# Nanobody swaps against a molybdopterin-binding protein

The target is an oxidoreductase molybdopterin-binding domain-containing protein from Bacteriovoracales.

Target sequence: MKTLVLSLALFGISAFAQIPRQKIKIMNQRLHKELKVVKVDYFTNIPSEEFYFVDPYQKNKKNKALAFSLENLFKHFAPDAKSVKLTAINLYQVIIQRNTERAKTTYVMYKQDGNWMENSDLGPLRVIRKGLGIIPNDKITKEGIDWIWMINEISFIYE

Starting nanobody, numbered sequentially along the chain: QVQLVESGGGLVQPGGSLRLSCAASGSISGLYNMGWYRQAPGEQRESVASMFNDGKTNYADSVKGRFTISRDNAKNTVALQMNSLKPEDTAVYYCHALRPSESKAKEYWGQGTQVTVSS

Co-folded model of the target and the binder:
């Protein structure tokens, strides 16, 4: 009786600890203000896809992503925005223009292989691209310019 | 194994300048997001400046226009030029880098170098 109760409590604790505590700030440049501060599980509200990608930064390991397209990101938060600025916890930033050929295959991943991503998994959010396969070593630097990881801020730009 | 070693800290008057240097040694292939953090007594460690492998730089708002991060590829070093120093810049400054290629991404930290700005 007592041993079974302890086992159930451990399962409950494990489930609670799966969602990263890291917050993501959503900003609107036109309003010069914060729209929302969310945890990564908020992004289950954005239409998403599951697909495999080859990760050039993890020795070409094939990982399963749960990710939403940049277009769905715009539609959800800022339908009229022209671009999005993504900021990592170490202040690295990229700006990705909407409606480019590159943007059409650019996704934001929030789960890898069925798991929420801690910072050690390059989470809570990370940019990847769909459909590339193995990227030749001499092209990784150019391709990877906007594969930002450890994102904690998303800012929409209307100009 | 990666070692990050900082140098260039010290005591300086307000308005003065210091240049920090961080040398990376060991298995340095695949290091990304090299940069500088600082921690003042009683405060949380904060990012100050970062450089991605494409050369793009970012700065905390509190240091923009005063601090400049740069890289010397021949020496595998990253430097932080700190101008117009203020007492509020007093902290231990840490070099930081990330290696994403491990089964879990690994962060590397230097041991820190003290910067003291006092009148």
């Amino acid at each position: 009786m007592k041993t079974l109760v302890l086992s159930l409590a451990l399962f409950g604790i494990s489930a609670f600890a799966q969602i990263p505590r890291q917050k993501i700030k959503i900003m609107n440049q036109r309003l010069h203000k914060e729209l929302k501060v969310v945890k990564v599980d908020y992004f289950t509200n954005i239409p998403s896809e599951e697909f495999y990608f080859v990760d050039p930064y993890q020795k070409n390991k094939k990982n399963k992503a749960l990710a939403f397209s940049l277009e769905n990101l715009f539609k959800h938060f800022a339908p009229d925005a022209k671009s999005v600025k993504l900021t990592a916890i170490n202040l690295y930033q990229v700006i990705i223009q909407r409606n480019t050929e590159r943007a059409k295959t650019t996704y934001v991943m929030y789960k890898q292989d069925g798991n929420w991503m801690e910072n050690s998994d390059l989470g809570p959010l990370r940019v990847i691209r769909k459909g590339l396969g193995i990227i030749p070593n001499d092209k990784i630097t150019k391709e990877g310019i906007d594969w930002i990881w450890m994102i904690n801020e998303i800012s929409f730009i209307y100009e | 194994q990666v070692q990050l070693v900082e140098s260039g800290g010290g005591l300086v008057q307000p308005g003065g300048s210091l240049r920090l240097s961080c040398a990376a040694s060991g298995s340095i292939s695949g290091l990304y997001n090299m940069g500088w953090y600082r921690q003042a007594p009683g405060e949380q460690r904060e990012s100050v400046a970062s450089m991605f492998n494409d050369g793009k730089t970012n700065y905390a708002d509190s240091v923009k226009g005063r601090f400049t991060i740069s890289r010397d590829n021949a020496k595998n070093t990253v430097a932080l030029q700190m101008n117009s120093l203020k007492p509020e810049d007093t902290a231990v400054y840490y070099c930081h880098a990330l290696r994403p290629s491990e089964s879990k991404a690994k962060e590397y930290w230097g041991q820190g170098t003290q910067v003291t700005v006092s009148s």

All structures and binding effects here are computed predictions, not laboratory measurements.

## p.Asp54Ser + p.Arg99Tyr + p.Pro100Leu

Q: Would ordering this variant give me a better binder than the parent, the best design so far?

A: No, a worse one is predicted, with no reliable placement. The parent's Pro100, in CDR3, rests against target Tyr57, Leu122 and Trp149, and its backbone hydrogen-bonds to target Gln58. Binder Asp54 and Arg99 contribute little contact, so losing proline's rigidity is a possible cause.

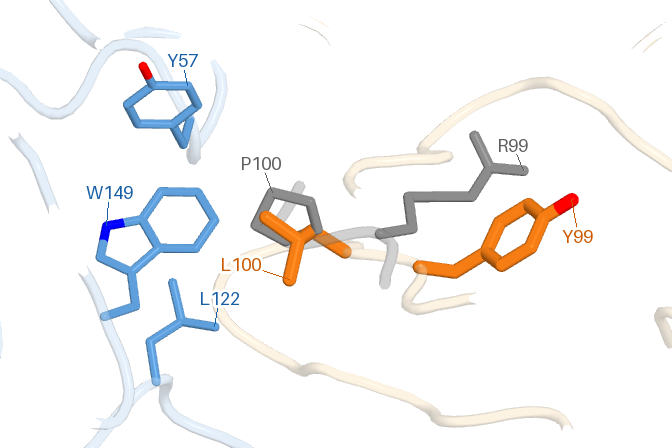
p.Pro100Leu and p.Arg99Tyr beside target Tyr57, Leu122 and Trp149, with old side chains gray, new ones orange and target residues blue. Here and below, any dashes link polar atoms that lie close in one sampled model; some don't hold up in repeat predictions, and the text doesn't count them.

## p.Tyr32Val + p.Pro100Leu + p.Glu102Asp

Q: Should this be considered a gain-of-binding variant?

A: No, it loses predicted binding and docks uncertainly. The parent's Tyr32, in CDR1, shares target Tyr57 and Trp149 with Pro100, so the variant alters this aromatic patch's partners together. Binder Glu102 only grazes target Gln58.

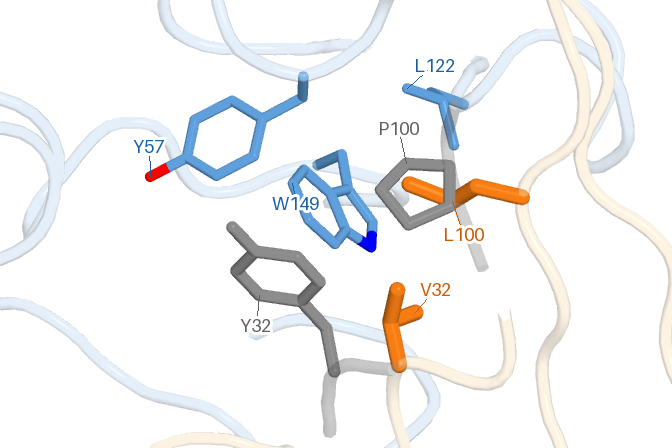
p.Pro100Leu and p.Tyr32Val with target Tyr57, Leu122 and Trp149.

## p.Glu102Asp + p.Ser103Gly

Q: Where does this variant stand relative to the parent?

A: Behind it in predicted binding, without a dependable pose. Both original CDR3 residues merely brush target Gln58, so contacts do not explain the loss.

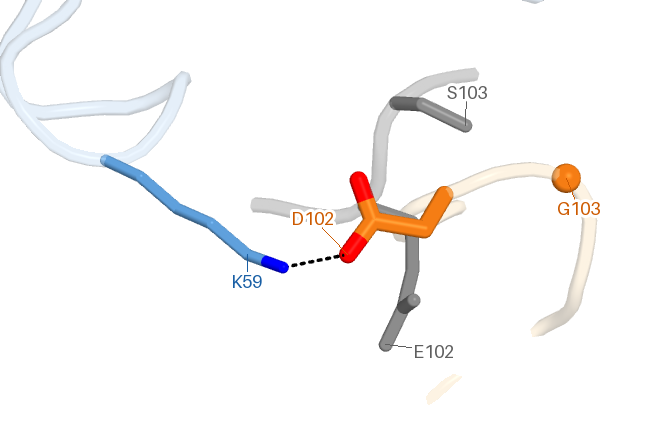
p.Glu102Asp and p.Ser103Gly with target Lys59.

## p.Arg99Tyr + p.Pro100Leu

Q: Good idea or bad idea for binding?

A: Bad idea; predicted binding drops and placement is unclear. The first variant's loss therefore does not require p.Asp54Ser. Binder Pro100 has interface contacts to lose, unlike Arg99, but either swap could be responsible.

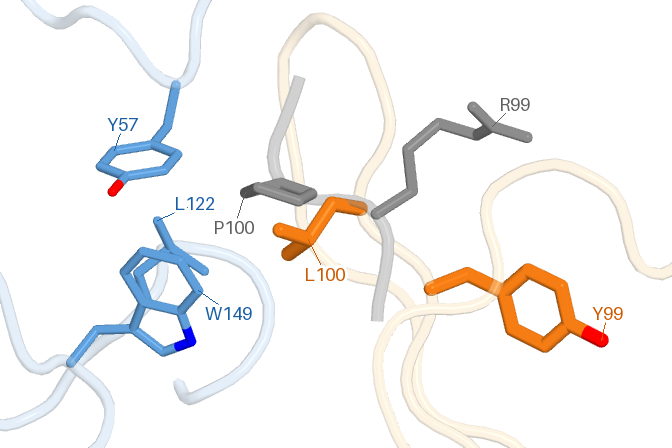
p.Pro100Leu and p.Arg99Tyr with target Tyr57, Leu122 and Trp149.

## p.Tyr32Val + p.Lys104Arg

Q: Gain, loss or no change?

A: A predicted loss, with no trustworthy pose. The parent's Lys104 lies against target Ser120 and forms a salt bridge with Asp121. Arginine keeps the charge but has a broader tip that may fit poorly, while valine removes the binder's Tyr32 ring.

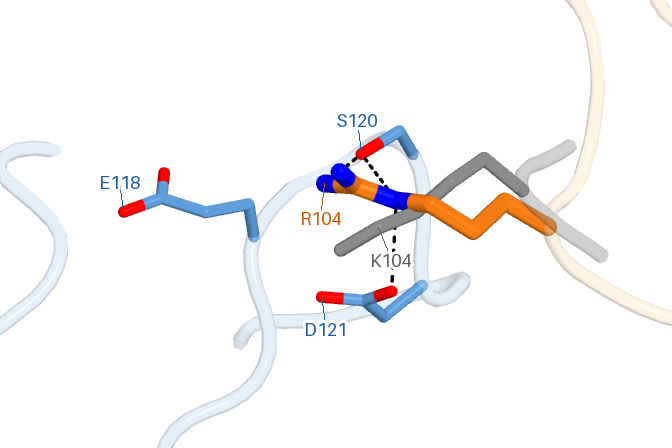
p.Lys104Arg with target Glu118, Ser120 and Asp121.

## p.Ser103Gly + p.Lys104Arg

Q: Do these swaps favour or disfavour binding?

A: They disfavour it in the model, which cannot settle the docking. Arginine again replaces the lysine paired with target Asp121, suggesting that charge alone is insufficient, though the neighbouring glycine could also matter.

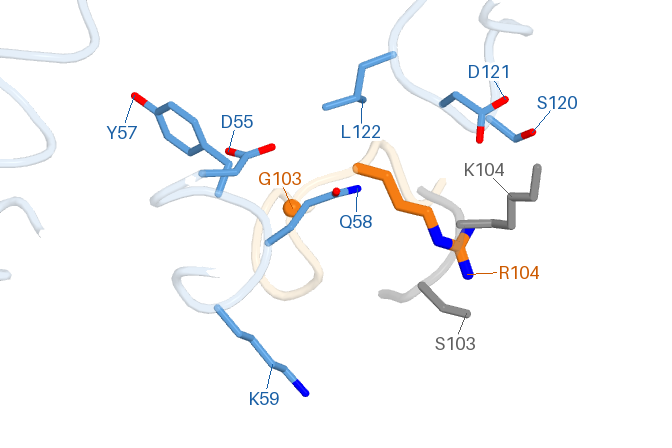
p.Lys104Arg and p.Ser103Gly, overlaid on the parent's pose, near target Gln58, Ser120 and Asp121.

## p.Gly30Lys + p.Asn58Ala

Q: Would ordering this variant give me a better binder?

A: Yes, a better binder is predicted, and it becomes the parent. In CDR2, Asn58 hydrogen-bonds to the target's Leu91 backbone and contacts Leu91, Tyr92 and Gln93; alanine keeps only the Leu91 packing. Binder Tyr32 also leaves target Tyr57, and binder Lys56 leaves Tyr92 and Gln93. Binder position 30 has no lasting contact either way. These contacts do not explain the gain.

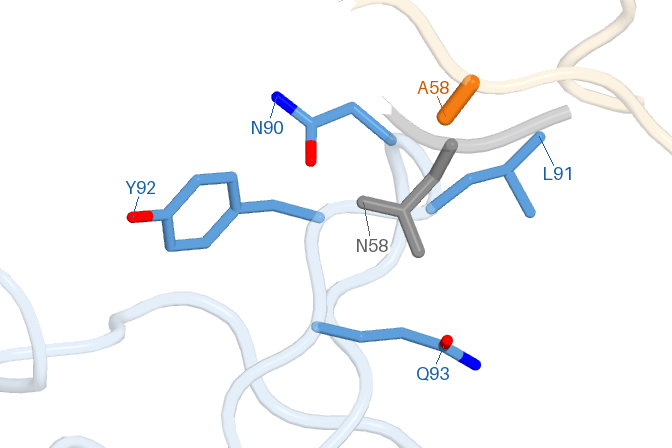
p.Asn58Ala with target Asn90, Leu91, Tyr92 and Gln93.

## p.Tyr32Val + p.Asn53Lys + p.Pro100Leu

Q: Is this a gain-of-binding variant?

A: Yes, it gains predicted binding and becomes the parent. Leu100 preserves proline's contact with target Trp149, Val32 gives up a by now marginal one, and position 53 stays uninvolved. Binder Lys104 leaves target Ser120, but binder Asn33 now hydrogen-bonds to Asn90, and framework Tyr37 to the Ile89 backbone. These bonds may explain the gain. Val32 and Leu100 both appear in earlier losses, so context seems important.

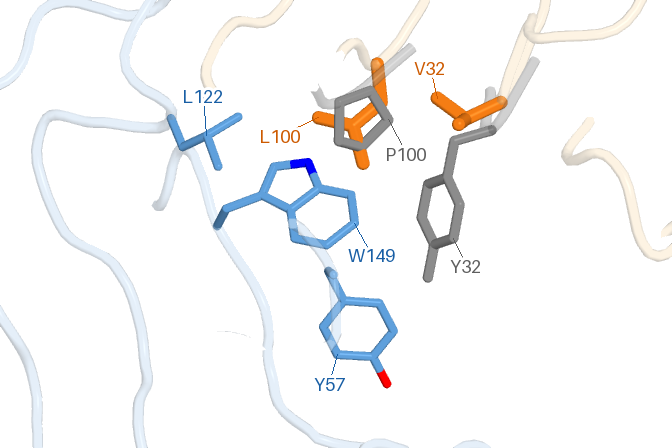
p.Pro100Leu and p.Tyr32Val with target Tyr57, Leu122 and Trp149.

## p.Tyr59Phe + p.Ala105Pro

Q: Where does this variant stand against the parent?

A: Behind it, as modelled. Binder position 59 still skims target Leu91. Binder Ala105 contacts target Ser120 and Met150 and shares a backbone hydrogen bond with Ser120; proline meets Leu122 instead. Its missing amide hydrogen plausibly costs that bond. Binder Tyr37 also loses its bond to target Ile89, and Leu98 leaves target Met150.

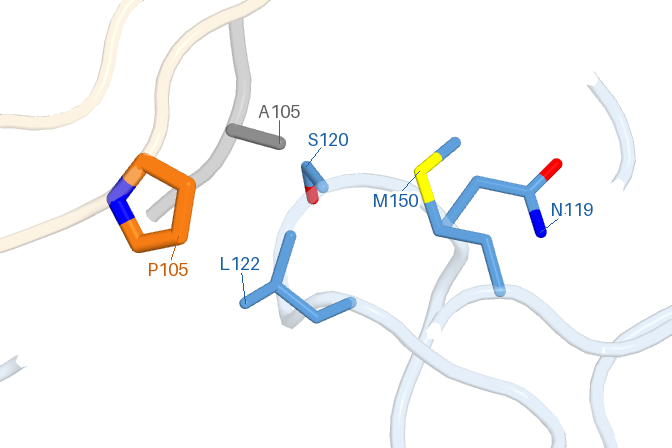
p.Ala105Pro with target Asn119, Ser120, Leu122 and Met150.

## p.Phe52Tyr + p.Leu98Ser + p.Glu102Asn

Q: Good idea or bad idea?

A: Bad idea; predicted binding falls sharply, leaving no credible pose. The parent's Phe52 rests on target Tyr92, Leu98 on Met150, and Glu102 now forms a salt bridge with Lys59. Adding a hydroxyl, removing hydrophobic bulk and neutralising a charge could each hurt.

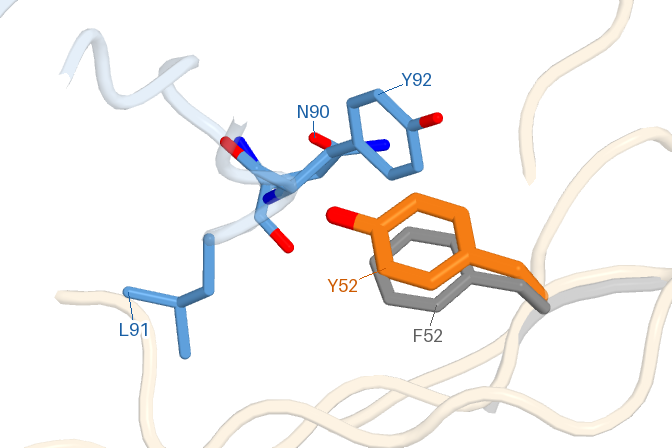
p.Phe52Tyr, overlaid on the parent's pose, with target Asn90, Leu91 and Tyr92.

## p.Ser50Thr + p.Tyr59Phe + p.Leu100Lys

Q: Gain, loss or no change?

A: A large predicted loss, with placement unresolved. Threonine may crowd binder Ser50's hydrogen bond to the target's Asn90 backbone, and lysine puts a charge where leucine meets target Trp149. Binder position 59 has little contact to lose.

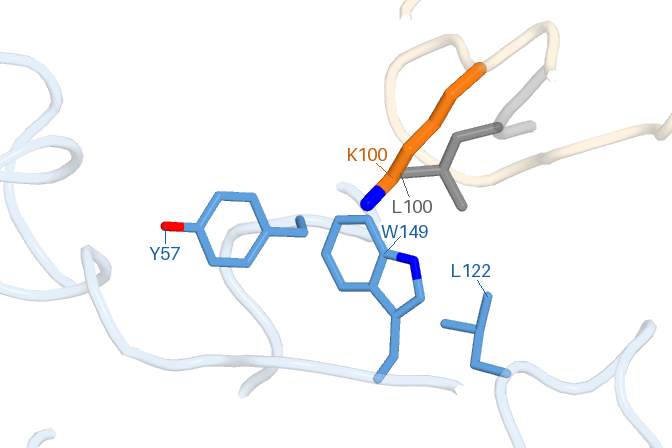
p.Leu100Lys, overlaid on the parent's pose, with target Tyr57, Leu122 and Trp149.

## p.Tyr59Arg + p.Leu100Asp

Q: Do these swaps favour or disfavour binding?

A: They strongly disfavour predicted binding, and no clear pose emerges. Both charges at binder position 100 now accompany large losses, suggesting that target Trp149 prefers a nonpolar neighbour. Arginine near target Leu91 may contribute too.

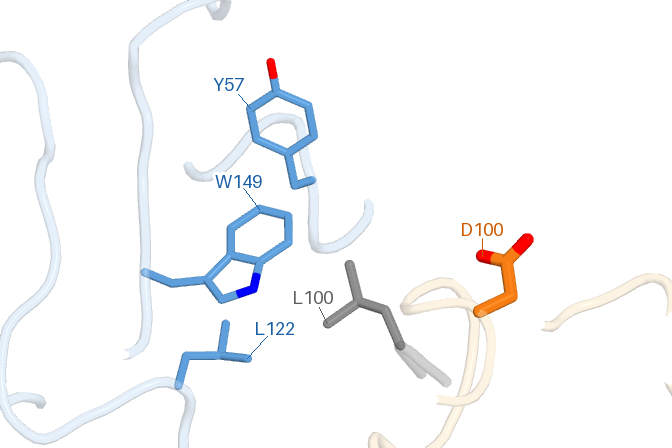
p.Leu100Asp, overlaid on the parent's pose, with target Tyr57, Leu122 and Trp149.

## p.Ser50Gln + p.Leu98Phe + p.Glu107Thr

Q: Would ordering this variant improve on the parent?

A: No, a far worse binder is predicted, with uncertain docking. Glutamine may be too long for serine's bond to target Asn90, and phenylalanine too bulky against target Met150. Binder Glu107 only brushes target Ile89.

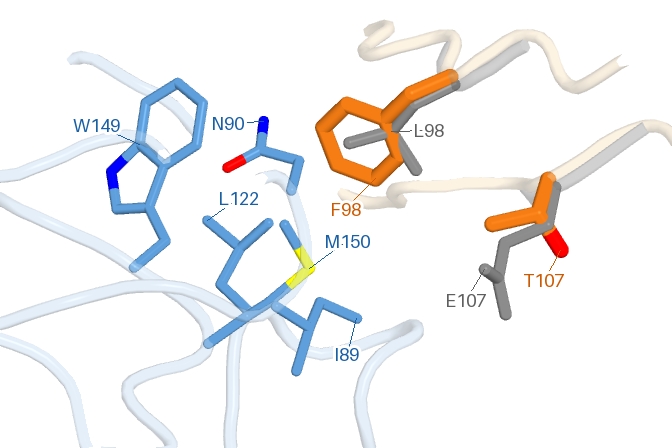
p.Leu98Phe and p.Glu107Thr with target Ile89, Asn90, Leu122, Trp149 and Met150.

## p.Ser103His + p.Lys104Leu

Q: Should this count as a gain-of-binding variant?

A: No, it loses much of its predicted binding and cannot be placed reliably. Leucine cannot reproduce lysine's salt bridge with target Asp121. Histidine may also crowd the spot where serine skims target Gln58, Ser120 and Asp121.

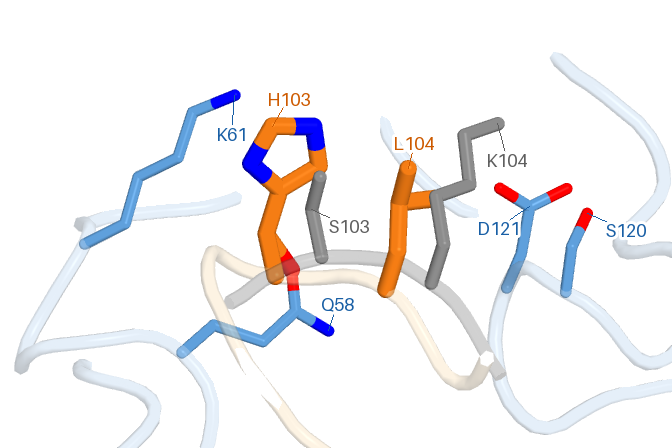
p.Ser103His and p.Lys104Leu with target Gln58, Lys61, Ser120 and Asp121.

## p.Asp54Ser + p.Ser103Gly

Q: Where does this variant stand relative to the parent?

A: Ahead in predicted binding, so both swaps carry forward. Binder position 54 makes no lasting contact before or after. Gly103 keeps serine's light contacts and also approaches target Tyr57 and Leu122, while binder Ala105 leaves target Met150. Glycine may let the loop settle closer, although its earlier losses, with other swaps and another parent, argue against a universal benefit.

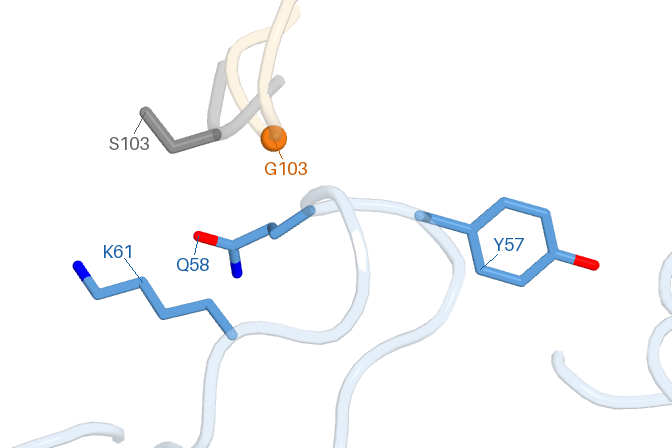
p.Ser103Gly with target Tyr57, Gln58 and Lys61.

## p.Arg99Tyr + p.Leu100Val

Q: Good idea or bad idea for binding?

A: Good idea; predicted affinity rises, making this the parent. Valine, like leucine, nestles against target Leu122 and Trp149, and neither residue at binder position 99 holds a contact. The unchanged contacts leave the gain unexplained.

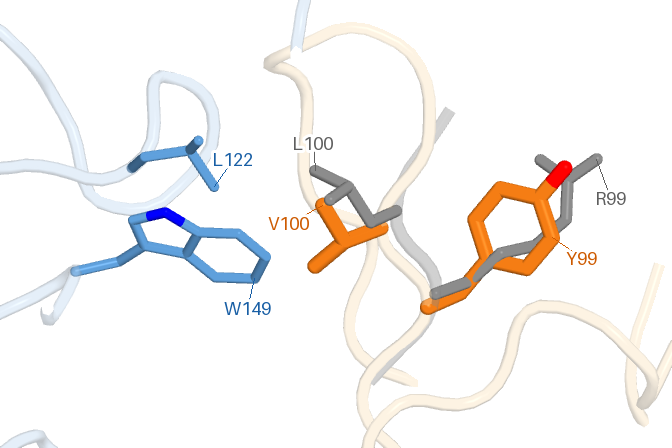
p.Leu100Val and p.Arg99Tyr with target Leu122 and Trp149.

## p.Tyr59Met + p.Leu98Glu

Q: Gain, loss or no change?

A: A large predicted loss. Binder Met59 grazes target Leu91 as tyrosine does, but Glu98 trades leucine's packing against target Met150 for faint contacts with Asn90, Trp149 and Met150. The nanobody shifts, breaking its Asn33 and Tyr37 hydrogen bonds. Charge at this hydrophobic spot is the likelier cause.

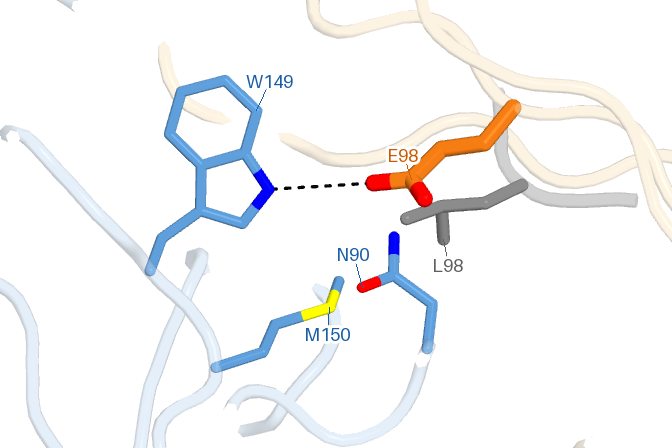
p.Leu98Glu with target Asn90, Trp149 and Met150.

## What the target wants

The best design carries p.Gly30Lys + p.Tyr32Val + p.Asn53Lys + p.Asp54Ser + p.Asn58Ala + p.Arg99Tyr + p.Pro100Val + p.Ser103Gly. It is predicted to bind far better than the start, with moderate confidence in its interface.

Final sequence: QVQLVESGGGLVQPGGSLRLSCAASGSISKLVNMGWYRQAPGEQRESVASMFKSGKTAYADSVKGRFTISRDNAKNTVALQMNSLKPEDTAVYYCHALYVSEGKAKEYWGQGTQVTVSS

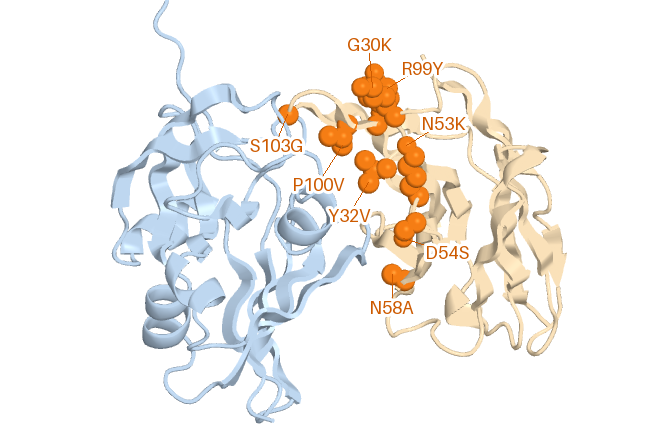
The final complex, with the target pale blue, the binder pale orange and side chains that differ from the start as orange spheres.

Along the target's Ile89 to Tyr92 stretch, the predictions favour hydrogen bonds from binder Asn33, Tyr37 and Ser50, small Ser47 and Ala58 against Leu91, and aromatic Phe52 against Asn90 and Tyr92.

In CDR3, they favour moderately sized hydrophobic side chains: Leu98 against target Met150, and Val100 against Leu122 and Trp149. Binder Glu102 and Lys104 supply opposite charges to target Lys59 and Asp121. Small Gly103 and Ala105 form backbone hydrogen bonds with target Tyr57 and Ser120, respectively.

The predictions discourage charge at binder position 100, serine, phenylalanine or glutamate at 98, larger residues at 50, proline at 105, and replacing either salt-bridge residue. Because every variant combines swaps, these preferences remain inferences.